Side-chain swaps in a minibinder against an adenylate kinase isoenzyme 6 homolog

The binder covers a helical surface of a eukaryotic adenylate kinase isoenzyme 6 homolog, where aromatic and aliphatic side chains lie among polar and acidic ones. It is a 70-residue minibinder that meets this surface with two helices. All structures and binding changes described here are computed predictions, not experimental observations.

Target sequence: MVRKRPNILVTGTPGTGKTTTSSALAEATQLRHINVGDLVKAKNLHDGWDDELDCYIINEDLVCDELEDTMEEGGNIVDYHGCDFFPERWFDLVVVLQTDNTVLYDRLTRRGYSESKLSNNIECEIFQTLLEEAKESYLQDIVLPLKSDSIQDISTNLSTLTEWIRRWQPST

Starting binder sequence: MRRYRGMSLEELRREYRERLRELIEFMRKHSEALPHGSPEEQKKRRKEYDEKLEEVFELREEIKKKIRAQ

Co-folded model of the target and the binder:
Amino acid sequence: MVRKRPNILVTGTPGTGKTTTSSALAEATQLRHINVGDLVKAKNLHDGWDDELDCYIINEDLVCDELEDTMEEGGNIVDYHGCDFFPERWFDLVVVLQTDNTVLYDRLTRRGYSESKLSNNIECEIFQTLLEEAKESYLQDIVLPLKSDSIQDISTNLSTLTEWIRRWQPST
Amino acid sequence: MRRYRGMSLEELRREYRERLRELIEFMRKHSEALPHGSPEEQKKRRKEYDEKLEEVFELREEIKKKIRAQ
């Protein structure tokens, strides 16, 4: 696959700033921001609603079918709180945002998460579940954990990622 | 200190769930207080948090060891 601009996955536990970072990065680099959560709703790429977790039951095959042509074009920043069902060939970099447990707790509480949903997400962040999943699903060389505790961290991450995108070259 | 050594897998899982519950309750009680207390109070709360987190981490590691041991 020879795309002229990179594809980047920005993943992490809900509340780690994926959408904020992805949106700002897209604006800075003119890459396309793809919010998978929004896409799933807009295109009905799901198998219904999970009342326990207050979320759609994503249909992974439909999401992959929907995005295949777009990912072949390149130049995408995919924003989602999962990572392990996307084809490995889609991504040139997998960013895993990490947030201090107490900061994450405060953010999710402000979002109005139920006690159950909040506890599940905090446990996932304590043990870095997304990072472990990314390391199992992608080559270690393209998995990049980044601290995302503050606005300053987001600004630093934007600089790092913008520079990475500028230097990126297609594989030969 | 290996305070969980000798516990069964079931005992470790029960202990893990209880320590995790206590950690999350600590976060609930102190979530808005962390930025407002004196520097000494903030440091003390952070130390207590770190200790509770360490207990949760140690239990998870002991559970992993038990699962691998046959």

Residues numbered 100 or above belong to the target, and the others to the binder. Initially, helix 1 runs from Y16, beside target E123 and F127, past S119, I122 and Y105, to L34, beside T102. Helix 2 meets target N101 and T102 through Y49, I126 through L53, and F127 through V56, F57 and R60. Each candidate is made from, and compared with, the best design so far, called the parent.

1. R60I is predicted to impair binding severely. Arginine lies against target F127 in the parent, whereas the candidate cannot be placed reliably on the target. A short, branched isoleucine may be unable to cover the ring as arginine does.

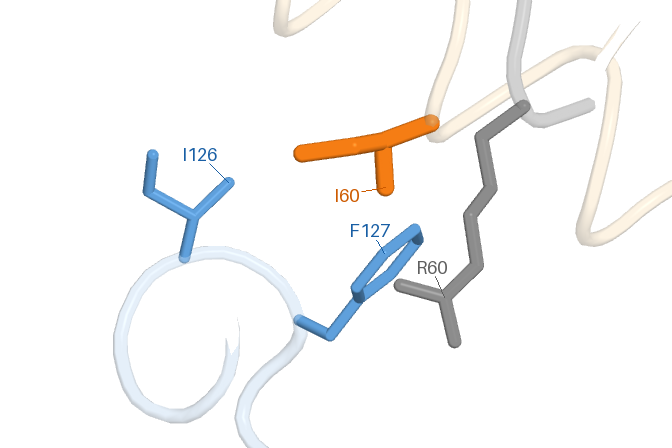
R60I near target I126 and F127, with the old side chain gray, the new one orange and target residues blue. Dashes in these pictures mark polar contacts in a single prediction; a bond that most other predictions lack is treated as absent in the text.

2. Y49L comes out behind in the prediction. Tyrosine hydrogen-bonds to target N101 and rests against T102. Leucine has no group that could form that bond, which may be why the modelled binding arrangement becomes uncertain.

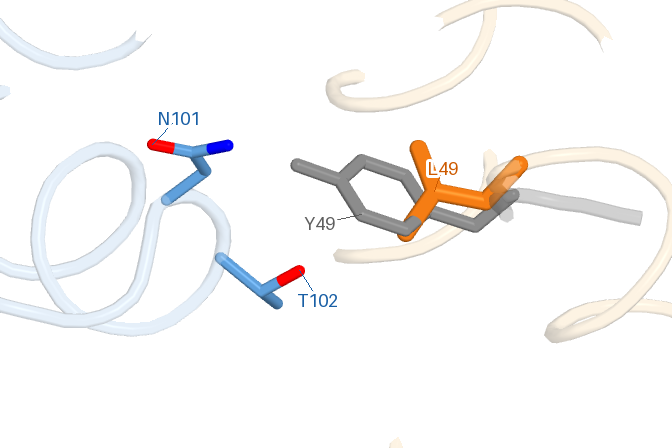
Y49L beside target N101 and T102.

3. L20F+R28G+F57M is predicted to improve binding and becomes the parent. F20 keeps leucine's contact with target E123 and adds S119, while I24 shifts from S119 to I122. G28 and M57 only graze Y105 and F127, respectively, and S31 and L34 lose their hold on Y105 and T102. The broader side chain at position 20 plausibly outweighs these losses, although no swap is isolated.

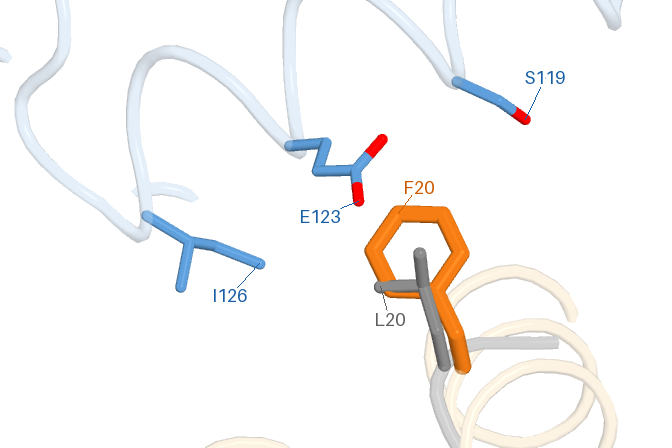
L20F with target S119, E123 and I126.

4. M27G+S31T+L53K falls far behind in the prediction, with no dependable placement on the target. Glycine removes the side chain that spans target N101, Y105 and I122, and lysine puts a charge where leucine meets hydrophobic I126. Either could be costly. The part played by S31T, at the margin near D106, is unknown.

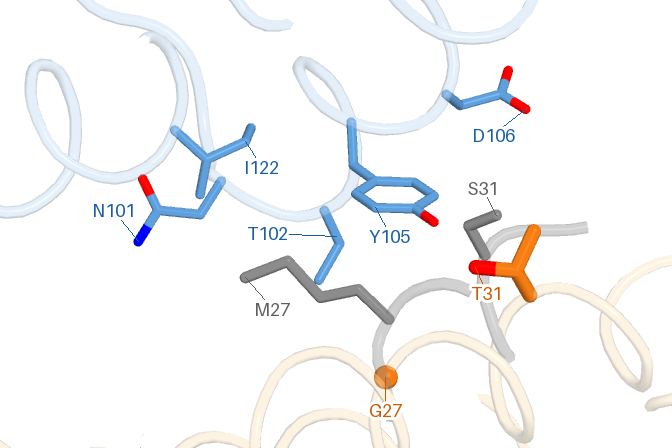
M27G+S31T laid onto the parent's pose, near target N101, T102, Y105, D106 and I122.

5. With Y49T, predicted binding is strongly impaired. The hydrogen bond to target N101 disappears, and threonine merely brushes T102. It retains a hydroxyl, but presumably holds it too close to the backbone to replace tyrosine's.

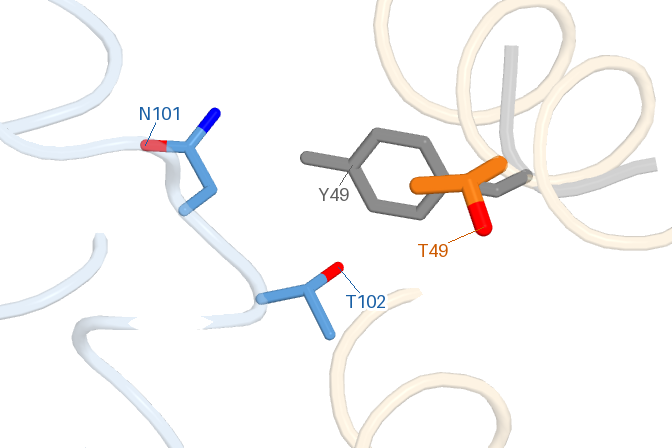
Y49T alongside target N101 and T102.

6. M57Q leaves predicted binding essentially unchanged, and the parent is kept. Both side chains only skim target F127, so this peripheral position appears to tolerate a polar residue of similar length.

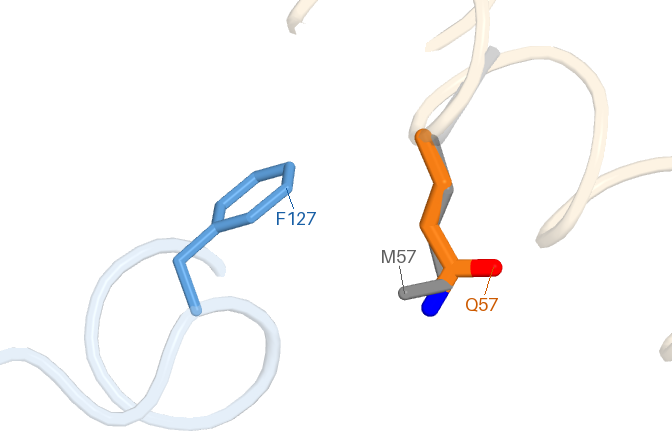
M57Q next to target F127.

7. I24F+M27R+R60K comes out far behind in the prediction, and its position on the target is unresolved. The swaps put a bulky ring where isoleucine meets target I122, a charge where methionine meets Y105 and I122, and a different basic group at F127. Crowding and charge burial are plausible causes, but cannot be separated.

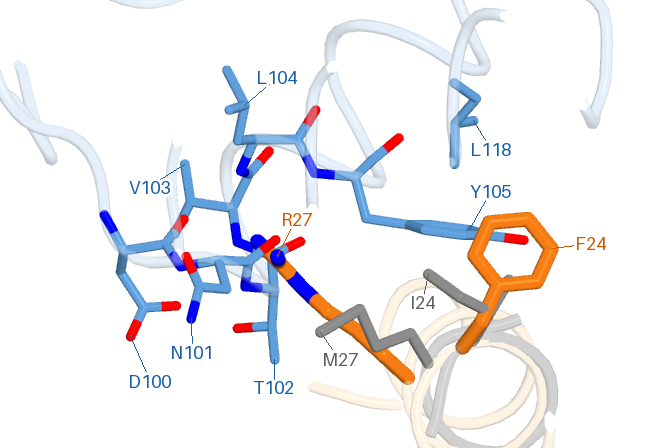
I24F+M27R laid onto the parent's pose, with target D100 through Y105 and L118.

8. Y49K is predicted to impair binding. Lysine approaches target D100, N101 and T102 only loosely, forming neither the hydrogen bond to N101 nor a salt bridge with D100. The three replacements together suggest that this site needs tyrosine's combination of reach, rigidity and a polar tip.

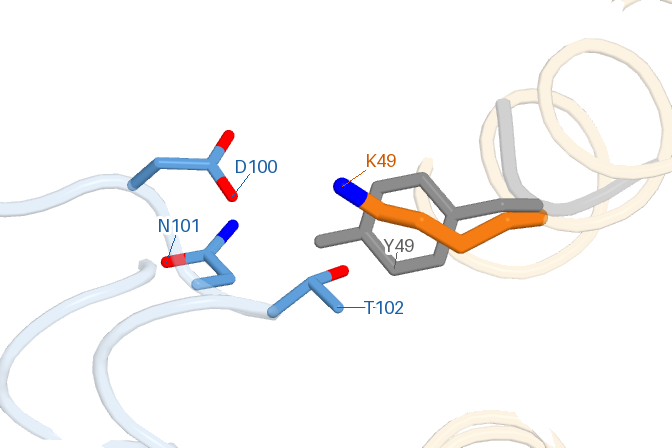
Y49K with target D100, N101 and T102.

9. F20W+L34K ends up behind the parent in the prediction. Tryptophan hydrogen-bonds to target S119 and lies against I122, E123 and I126, and S31 regains Y105. Position 34 has no lasting target contact before or after. The richer contacts do not explain the result, and either swap could be responsible.

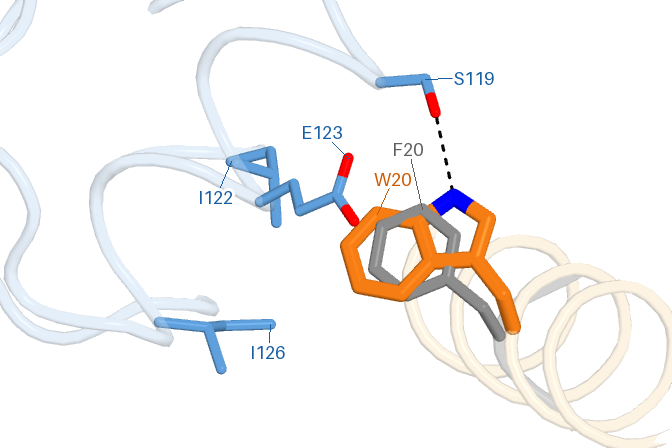
F20W among target S119, I122, E123 and I126.

10. F20V is predicted to impair binding greatly, and the complex is no longer modelled with confidence. Valine is probably too short to fill the space that phenylalanine occupies against target S119 and E123, so hydrophobic character alone seems insufficient.

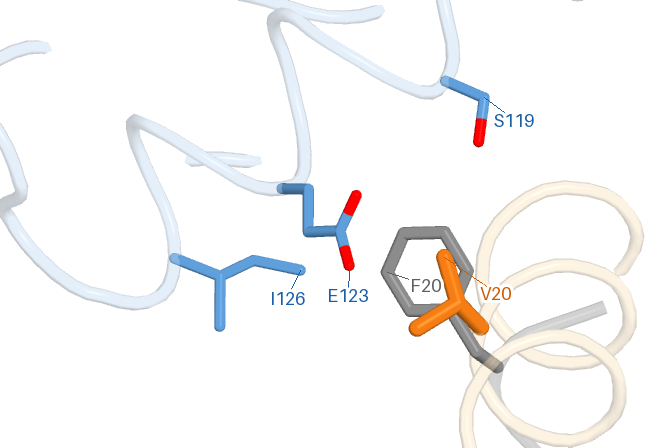
F20V near target S119, E123 and I126.

11. Y16F+L53K+R60Q lands far behind in the prediction, without a trustworthy binding arrangement. Phenylalanine lacks the hydroxyl that bonds to target E123, lysine again brings charge to I126, and glutamine offers F127 a shorter, polar partner. All three disturb the same end of the site, and their shares of the loss are unknown.

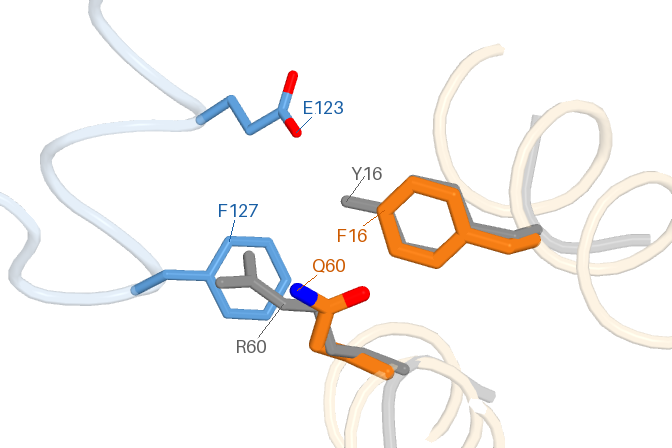
Y16F+R60Q with target E123 and F127.

12. For I24L+R60L, the model predicts heavily impaired binding and settles on no clear placement. Leucine changes the branching of the side chain facing target I122 and shortens the one facing F127. Because R60I alone has a similar effect, position 60 could account for the loss, leaving I24L unjudged.

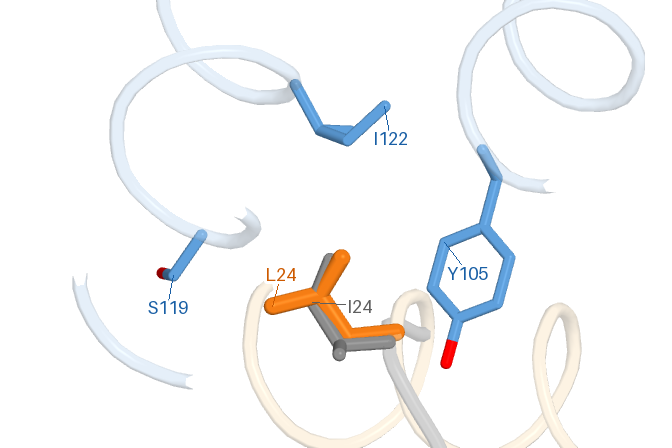
I24L near target Y105, S119 and I122.

13. M57I+R60H comes out ahead in the prediction, and both swaps are carried forward. Histidine preserves the contact with target F127, perhaps because its flat ring suits an aromatic neighbor, as arginine's planar tip can. I57 grazes I126 as well as F127. These small contact changes do not reveal which swap helps.

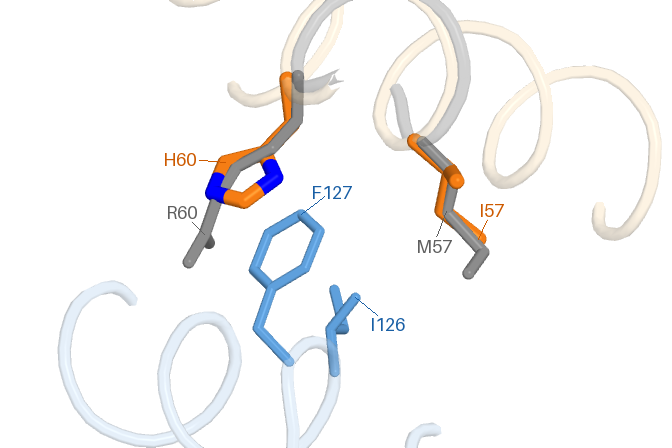
M57I+R60H beside target I126 and F127.

14. P35K is predicted to improve binding and joins the parent. Proline makes no sustained target contact, whereas lysine forms a salt bridge with target D106, despite the like charge of R110 nearby. M27 and L34 also engage T102 and R46 pairs with D100, while M27 loses I122 and V56 loses F127. The gain probably reflects the new charge pair, possibly aided by a backbone adjustment once proline is gone.

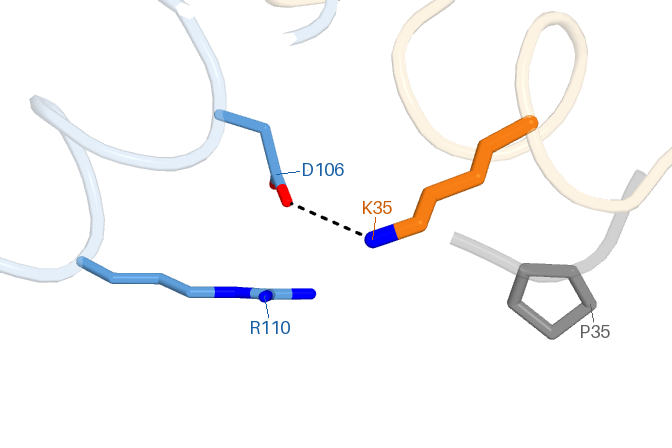
P35K with target D106 and R110, the old binder laid onto the new pose.

15. R21K+H30W+S31V comes out level in the prediction and is not retained. W30 reaches target T102, and V31 sits against T102, Y105 and D106, where serine only grazes D106. Position 21 stays outside the interface. F20 gains I122 and I126 and M27 regains I122, but L34 leaves T102 and R46 loses its bonds to D100 and T102. Gains and losses may cancel.

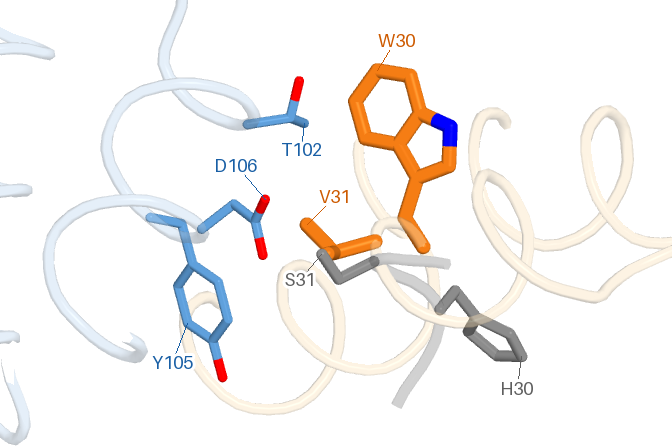
H30W+S31V with target T102, Y105 and D106.

16. M27L+S31V+H60M moves ahead in the prediction and becomes the parent. L27 adds target N101 and I122 to methionine's contacts with T102 and Y105, V31 again covers T102, Y105 and D106, and M60 maintains contact with F127. F20 gains I126, I24 gains S119 and H30 gains T102. R46 loses its bonds to D100 and T102, and Y49 leaves T102 but keeps N101. A closer nonpolar fit along helix 1 may explain the gain, though no single swap can be credited.

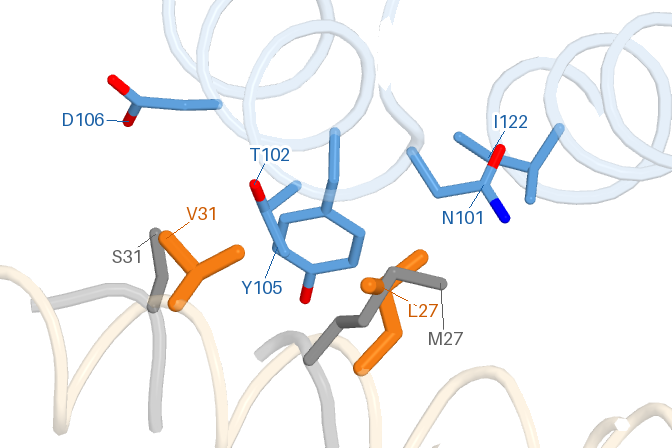
M27L+S31V among target N101, T102, Y105, D106 and I122.

17. L27F is predicted to impair binding sharply. The ring keeps leucine's partners and adds target I126, but V31 and L34 lose T102, and Y49 loses its hydrogen bond to N101. The extra bulk probably props the binder away from that end of the site.

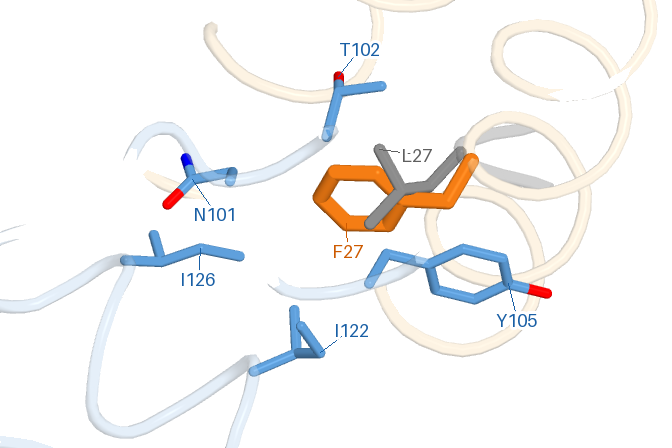
L27F with target N101, T102, Y105, I122 and I126.

18. Y16I+I24V+L27Y trails far behind in the prediction and yields no reliable model of the complex. Isoleucine cannot make tyrosine's hydrogen bond to target E123, valine offers less surface to S119 and I122, and position 27 again receives a large ring. L27F suggests that the ring could suffice to cause the loss.

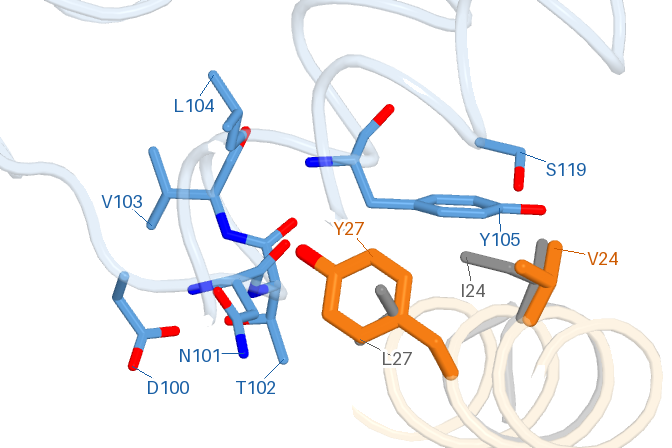
I24V+L27Y laid onto the parent's pose, near target D100 through Y105 and S119.

The best design overall is candidate 16, which carries L20F+M27L+R28G+S31V+P35K+F57I+R60M relative to the start. It comes out far ahead of the starting binder in the prediction, and its interface is modelled with confidence.

Final binder sequence: MRRYRGMSLEELRREYRERFRELIEFLGKHVEALKHGSPEEQKKRRKEYDEKLEEVIELMEEIKKKIRAQ

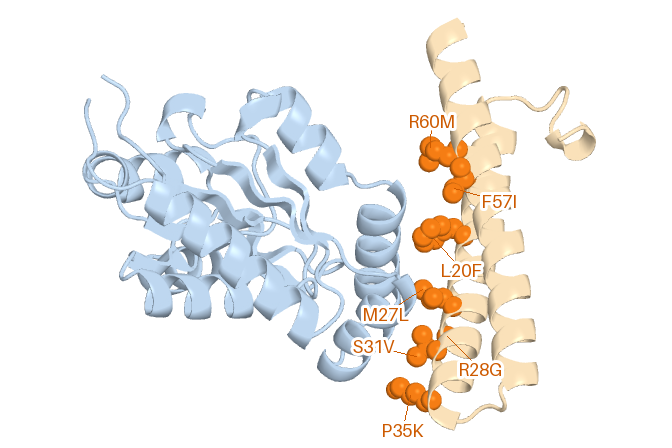
The whole final complex, with the target pale blue, the binder pale orange and side chains that differ from the start as orange spheres.

For this target, the predictions favor a closely fitted nonpolar core flanked by polar bonds. Helix 1 supplies most of it: phenylalanine at 20 against target S119, E123 and I126, isoleucine at 24 against S119 and I122, a medium-sized nonpolar residue such as leucine at 27 between N101, T102, Y105 and I122, and valine at 31 beside T102, Y105 and D106. Tyrosine at 49 bonds to target N101, and lysine at 35 pairs with D106. Y16, bonded to E123, and L53, against I126, also appear worth keeping, although they are changed only in combinations. At 60, target F127 accepts arginine, histidine or methionine, which suggests a need for a flat group or a long, flexible nonpolar one. Position 57 is more permissive.

The predictions disfavor shrinking position 20 to valine, placing a large ring at 27, replacing Y49 and putting isoleucine at 60. Glycine or arginine at 27, lysine at 53, and leucine, lysine or glutamine at 60 occur only in losing combinations and warrant caution. An added contact is worth little if it displaces the ones around it.